# Mutations in a minibinder against the bacterial toxin RelG

Target, RelG: MAWKIELTKEVAKKIRKLDKPVAKRLIQFLHERVSTLNNPRDIGEALTGSKLGEFWKYRVGDYRIICKIEDKEITILVVQIGHRKSIYNND

Starting binder: LRARLRSLSPETQERVAERLARRTGRTVAPFIVYDNGKPVGLMFAFFDDGDGMDFMLIDLDEEEEDEAFSREELRDAIREVLEELQ

Computed backbone of the complex, before any changes:
């Protein structure tokens, strides 16, 4: 079962502006590691500020990926991507 | 090209990515782009074993300049795949 990876408009723009090796690493992580899991939460961390564990964080090198996981739709919506230094409230 | 992609279901769009991968010999990752809770575009990421990575972003609702739309070879491959799915 493959999860559908969806992006916000802002995330799609950010990915296209990243250095190509960085963008490739993030996209491969989403496409090959996260989307192929039965439960994508297995390799992520719940974002501690969310009341329902609705948002999840993944760490890829110096970058962080923030997602909303919607089980009913079998979709993972990427809402934020950023370098750990650019995201002041990491975790 | 955009009108034809808008007529496809999300599941069919994933099938387009699989056929593009076979035609180009590259890995193709499809992404649906959302704005305010609705789909507004499709992004295909193309990559291989080297450092190469290309994007194709198809904006369903907004006009934006996009490097993917200017790549003639990728556009032609997508057109061919859509013709096969008729």
């Amino acid at each position: 079962m493959a999860w559908k990876i969806e992006l916000t408009k802002e995330v799609a723009k950010k990915i296209r502006k990243l250095d190509k090796p960085v963008a490739k690493r993030l996209i491969q992580f989403l496409h090959e590691r996260v989307s192929t899991l039965n439960n994508p939460r297995d390799i992520g961390e719940a974002l501690t500020g969310s009341k329902l564990g609705e948002f999840w964080k993944y760490r890829v090198g110096d970058y962080r990926i923030i997602c909303k996981i919607e089980d009913k739709e079998i979709t993972i919506l990427v809402v934020q991507i950023g370098h750990r230094k650019s995201i002041y409230n990491n975790d | 090209l955009r009108a034809r992609l808008r007529s496809l279901s999300p599941e069919t769009q994933e099938r387009v990515a699989e056929r593009l991968a076979r035609r180009t010999g590259r890995t193709v990752a499809p992404f649906i782009v959302y704005d305010n809770g609705k789909p507004v575009g499709l992004m295909f990421a193309f990559f291989d074993d080297g450092d190469g990575m290309d994007f194709m972003l198809i904006d369903l609702d907004e006009e934006e300049e996009d490097e993917a739309f200017s790549r003639e070879e990728l556009r032609d491959a997508i057109r061919e795949v859509l013709e096969e799915l008729q």

All structures and binding effects described here were predicted rather than measured, and experiments might show otherwise.

## T27L/D51S

The T27L/D51S mutant had lower predicted affinity than the starting design, which remained the baseline. Binder T27, in the first strand, had only grazed target H31 and E32, as loop residue D51 had grazed target K20. The mutant could not be placed reliably on RelG, and those marginal contacts did not explain why.

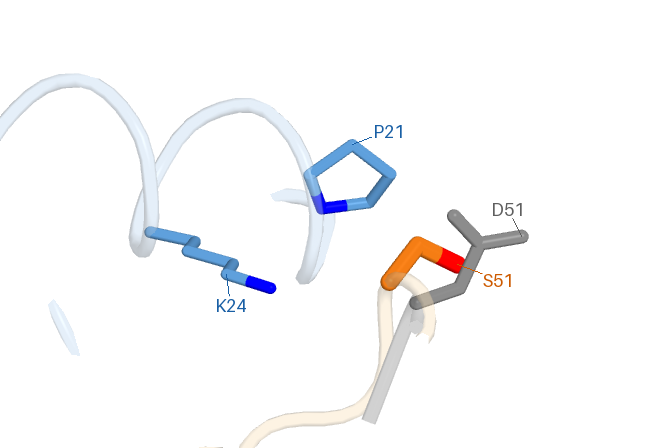
D51S near target P21 and K24, with the old side chain in gray, the new one in orange and target residues in blue. These views use one predicted model apiece and draw its polar contacts as dashes; only those that persist from model to model count as bonds in the text.

## R4L/F47L

R4L/F47L left predicted binding about the same and was not kept. Binder loop position 4 made no lasting contact in either form. In the second strand, F47 had rested against target K24, I27 and Q28. Leucine retained K24 and I27, suggesting that a smaller hydrophobic side chain could supply the essential packing.

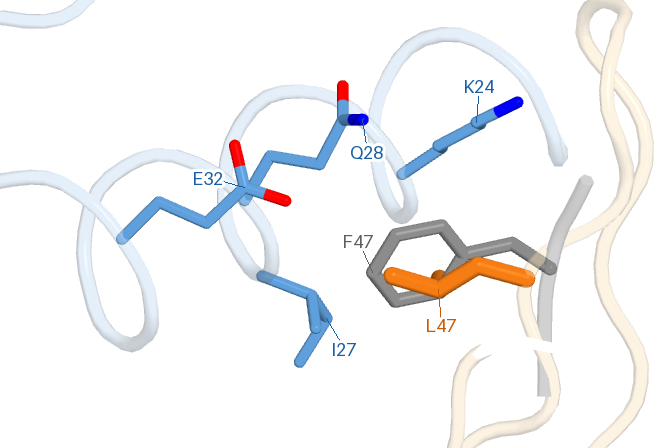
F47L beside target K24, I27, Q28 and E32.

## F31Y/F55Y

F31Y/F55Y was predicted to weaken binding and was discarded. Binder F31, in the first strand, had lain against target I5, L7 and I27, and third-strand F55 against target I15 and R16. No dependable complex emerged. A hydroxyl may have been costly to bury in the nonpolar patch around position 31, although neither mutation was tested alone.

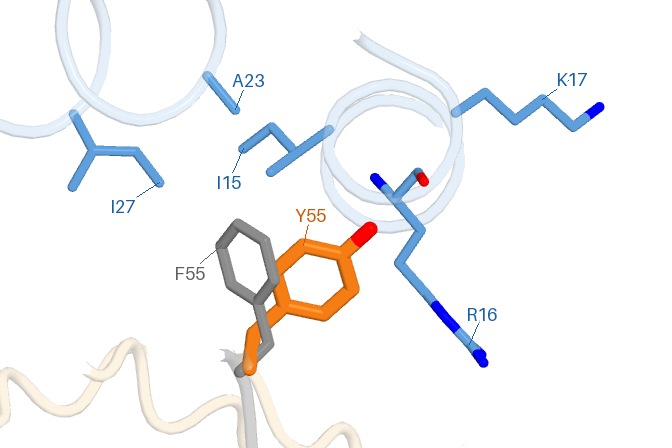
F55Y with target I15, R16, K17, A23 and I27.

## M53F/E64D

Predicted affinity was essentially unchanged by M53F/E64D, so the baseline stood. At binder loop position 53, phenylalanine covered target A23, K24 and I27 as methionine had, but lost the backbone hydrogen bond to target K20. Binder D48 also lost its bond to target K24, and binder M43 shifted from target R16 to L7. Loop position 64 remained unengaged.

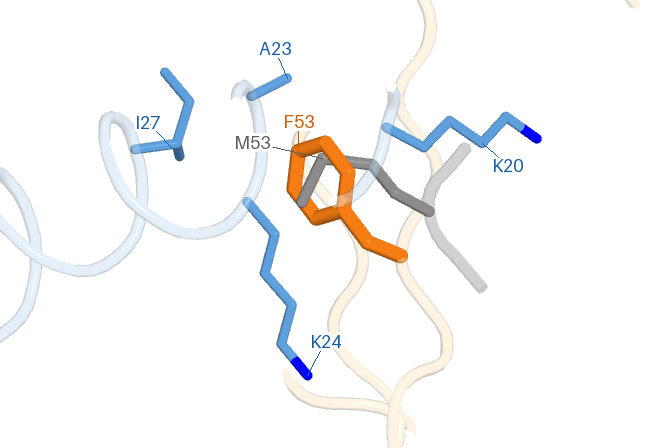
M53F among target K20, A23, K24 and I27.

## V33A/E64D

V33A/E64D was a far poorer predicted binder and was rejected. Binder V33, in the first strand, had fitted against target K9 and A12, and the mutant had no well-defined binding mode. Because E64D had been tolerated alongside M53F, the loss of valine's packing and strand preference was the likelier cause.

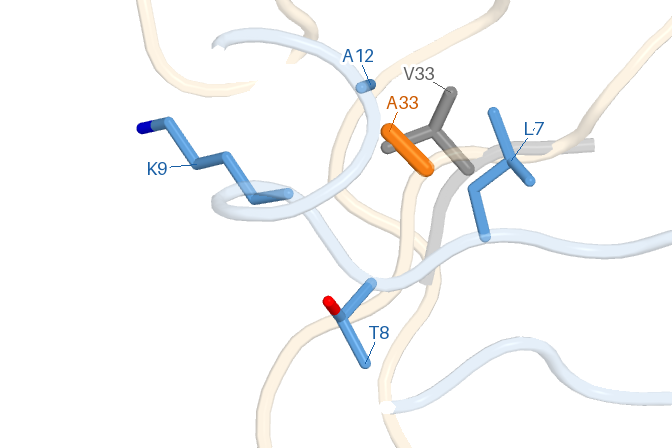
V33A facing target L7, T8, K9 and A12.

## F47K/E64K

The F47K/E64K mutant was expected to be a weaker binder and was set aside. Its position on RelG was uncertain. Lysine replaced the ring that had covered target K24, I27 and Q28, plausibly trading hydrophobic contact for repulsion from K24. Reversing the charge at binder position 64, previously out of contact, may also have suited this basic surface poorly.

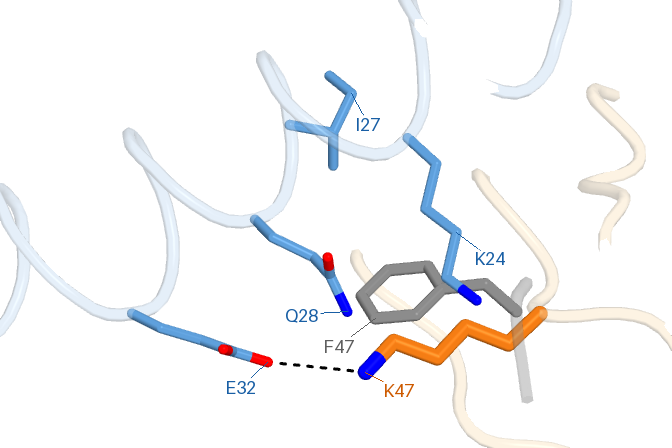
F47K beside target K24, I27, Q28 and E32.

## F31R/Y34R

With F31R/Y34R, predicted affinity was much lower, and the baseline was retained. Binder Y34, in the first strand, had touched target E6 and formed backbone hydrogen bonds with target L7 and K9. No reliable complex was obtained. Forcing a charge from binder position 31 against target I5, L7 and I27 was a plausible cause, but the two mutations were not separated.

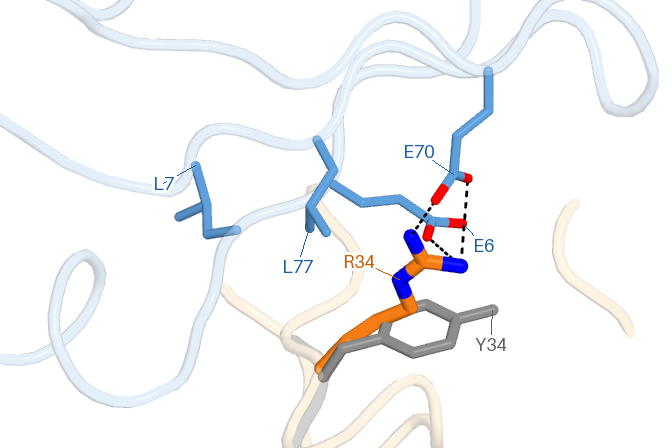
Y34R near target E6, L7, E70 and L77.

## L60E/D66E

L60E/D66E made no appreciable difference to predicted binding and was not adopted. Neither binder loop position engaged RelG consistently, before or after. Binder M43 gained contact with target L7 without evident benefit.

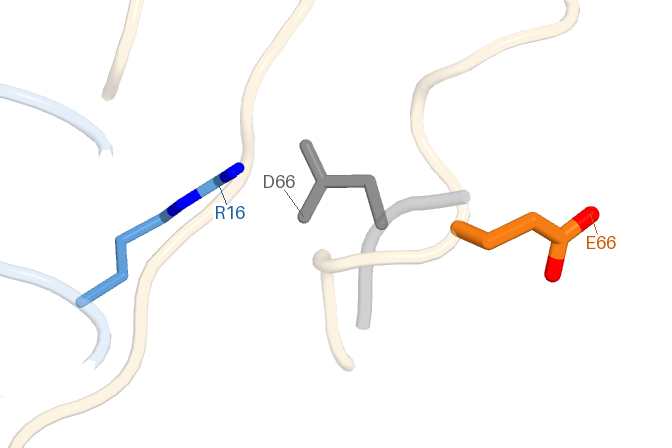
D66E shown with target R16.

## M53V/F55Y

M53V/F55Y was predicted to bind more tightly and became the baseline. Binder V53 kept the backbone hydrogen bond to target K20 and lay against K20 and K24, giving up methionine's contacts with A23 and I27. Binder Y55 retained target I15 and R16 and now reached I27. The shorter valine may have made room for tyrosine, so the gain could have depended on both. The result also pointed to F31Y as the liability in F31Y/F55Y.

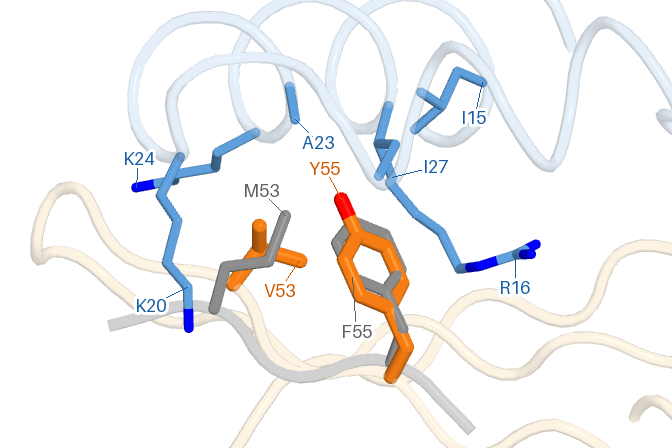
M53V/F55Y with target I15, R16, K20, A23, K24 and I27.

## F31K/L57I

F31K/L57I was predicted to weaken binding greatly and was dropped. The mutant found no convincing position on RelG. Isoleucine may have disturbed the packing of third-strand L57 against target R16. However, every mutant with a more polar residue at binder position 31 had fared worse, suggesting that target I5, L7 and I27 needed a nonpolar partner.

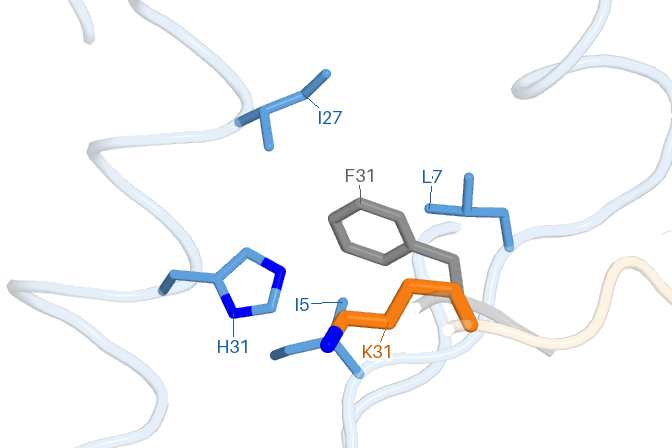
F31K facing target I5, L7, I27 and H31.

## I32T/F47Y

Predicted affinity was higher for I32T/F47Y, which was carried forward as the baseline. In the first strand, binder T32 preserved the backbone pairing with target L7 and exchanged packing against E6 for a hydrogen bond to K4. Binder Y47 kept the contacts with target K24, I27 and Q28, adding packing and a hydrogen bond with E32. Both new hydroxyl-bearing residues thus found polar partners, and either could have contributed.

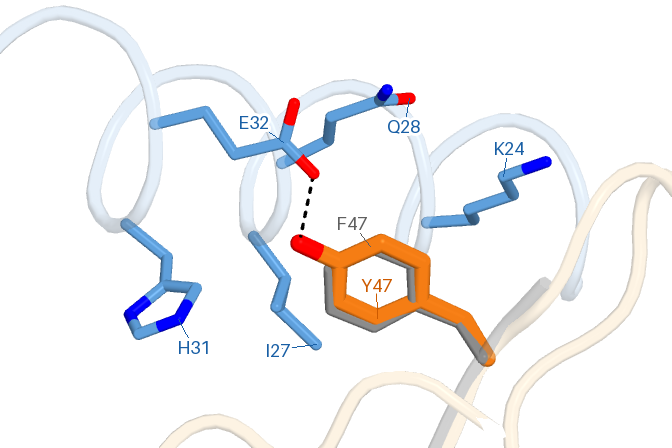
F47Y beside target K24, I27, Q28, H31 and E32.

## Y34R/E73D

Y34R/E73D was predicted to bind about as well as the baseline and was not kept. Binder R34 maintained the backbone pairing, replaced tyrosine's hydrogen bond and packing at target E6 with salt bridges to E6 and E70, and touched L77. Binder T32 gained contact with target E6, while the salt bridge to target R16 passed from binder E62 to E64. Position 73, in the binder's second helix, stayed out of contact.

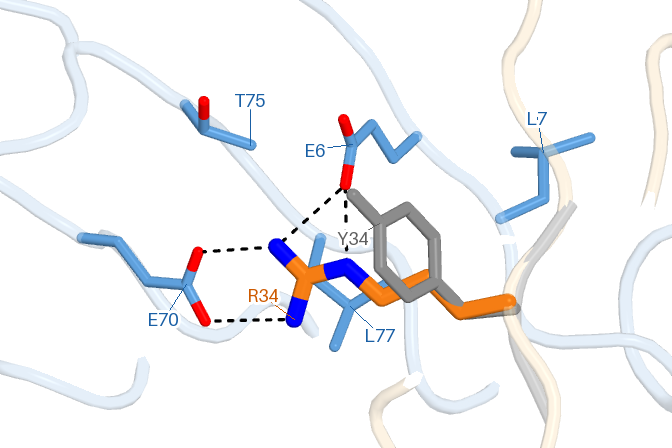
Y34R with target E6, L7, E70, T75 and L77.

## G50Y/L57F

G50Y/L57F gave a poorer predicted binder and was discarded. Binder loop position 50 kept its backbone hydrogen bond to target K24, and F57 still lay against target R16, so neither ring found a new partner. Binder E62 lost its salt bridge to R16, perhaps because the bulkier F57 disturbed that arginine.

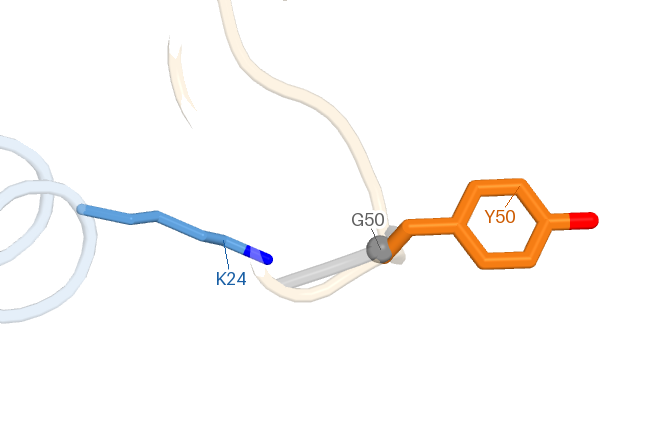
G50Y next to target K24.

## D51Y/V53E

The D51Y/V53E mutant was predicted to bind more weakly, leaving the baseline in place. Binder D51 had rested on target P21, whereas Y51 only brushed K24. Binder E53 lost valine's contacts with target K20 and K24, and binder M43 left target R16. Despite the nearby lysines, this loop appeared to benefit more from packing than from a negative charge at position 53.

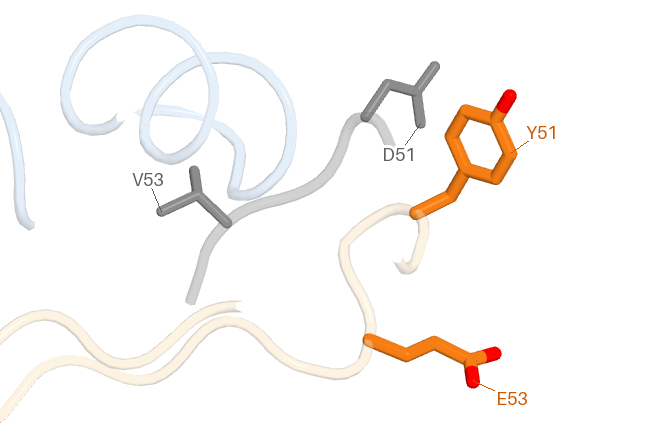
D51Y/V53E with the old binder overlaid on the new pose and no target residue near enough to draw.

## P30L/G52R

P30L/G52R had little effect on predicted affinity and was not retained. Binder positions 30, in the first strand, and 52, in a loop, only skimmed RelG in either form. Contact between binder P10 and target K4 disappeared, as did the salt bridge from binder D54 to target K20, suggesting that neither was essential.

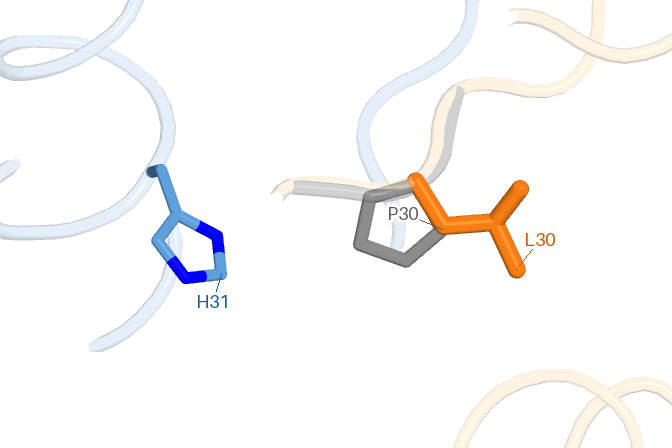
P30L near target H31.

## D35S/V53W

Predicted binding held roughly steady with D35S/V53W, and the baseline was unchanged. First-strand S35 touched target K9 as aspartate had. Binder W53 kept the backbone bond to target K20 and spread across I15, R16, K20, A23, K24 and I27. However, binder Y55 lost target I15, and binder P10 and D54 lost their contacts. Tryptophan may have displaced about as much as it added.

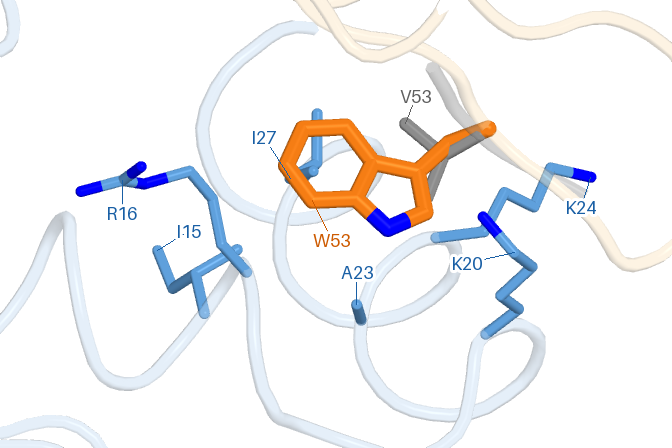
V53W among target I15, R16, K20, A23, K24 and I27.

## Y34R/F46V

Y34R/F46V was expected to be a stronger binder and became the baseline. Binder R34 again bridged target E6 and E70 and touched L77, and binder T32 gained contact with target E6. This time, binder E64 bridged target R16 without E62 letting go. That might explain the difference from Y34R/E73D. Second-strand position 46 made no lasting target contact, so any contribution from valine was presumably indirect.

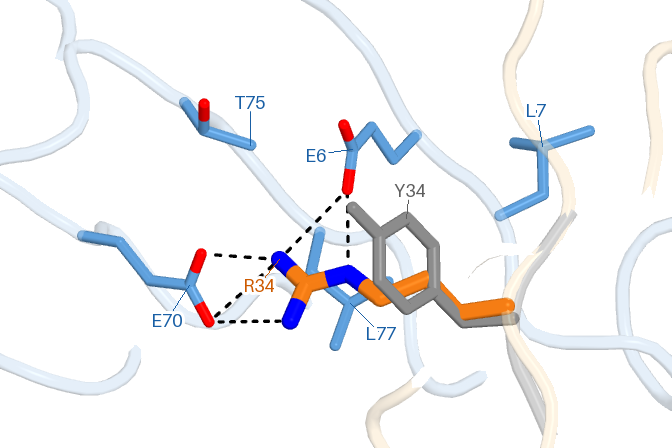
Y34R beside target E6, L7, E70, T75 and L77.

## R34Y/Y47L

R34Y/Y47L lowered predicted affinity and was rejected. Binder Y34 regained its hydrogen bond and packing with target E6 but lacked arginine's salt bridges and contact with L77. Binder L47 covered target K24, I27 and Q28 but lost E32. The salt bridge from binder D54 to target K20 also disappeared, while binder M43 gained target A12. The lost polar interactions probably mattered, though their shares were unresolved.

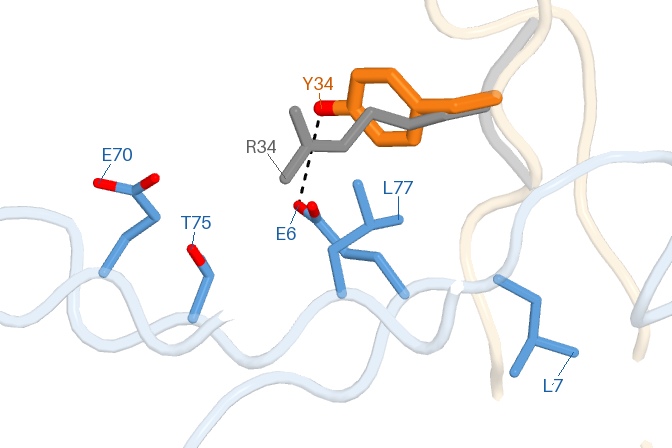
R34Y with target E6, L7, E70, T75 and L77.

## Final design: I32T/Y34R/F46V/F47Y/M53V/F55Y

The best design combined M53V/F55Y, I32T/F47Y and Y34R/F46V. Its predicted affinity was far higher than that of the starting binder, and its interface was modelled with confidence.

Final sequence: LRARLRSLSPETQERVAERLARRTGRTVAPFTVRDNGKPVGLMFAVYDDGDGVDYMLIDLDEEEEDEAFSREELRDAIREVLEELQ

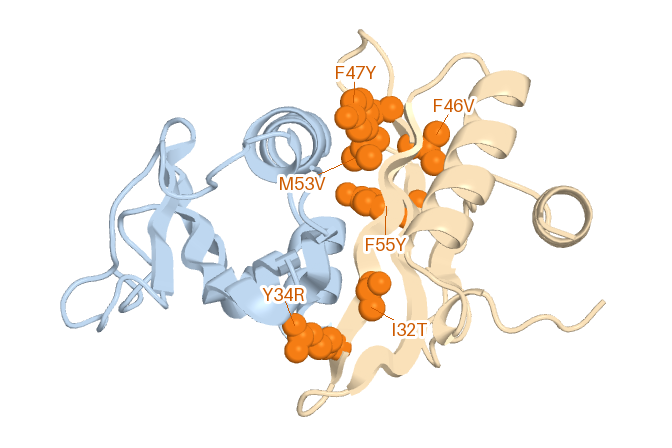
The whole final complex, with RelG in pale blue, the binder in pale orange and side chains that differ from the start as orange spheres.

The predictions favored a binder strand paired with the backbone of target L7 and K9 through positions 32 and 34. That strand carried nonpolar F31 against target I5, L7 and I27, and V33 against target K9 and A12. Binder Y47 and Y55 supplied aromatic packing on the target's helical surface, while position 53 accepted hydrophobic side chains of several sizes.

Around this core, the favored combinations offered complementary polar groups: binder T32 for target K4, Y47 for target E32, R34 for target E6 and E70, and acidic E62 and E64 for target R16. Although mutations were always tested in pairs, the predictions argued against a polar or charged residue at binder position 31, a smaller side chain at 33, lysine at 47 and glutamate at 53. They also disfavored adding aromatic bulk at 50 and 57 together.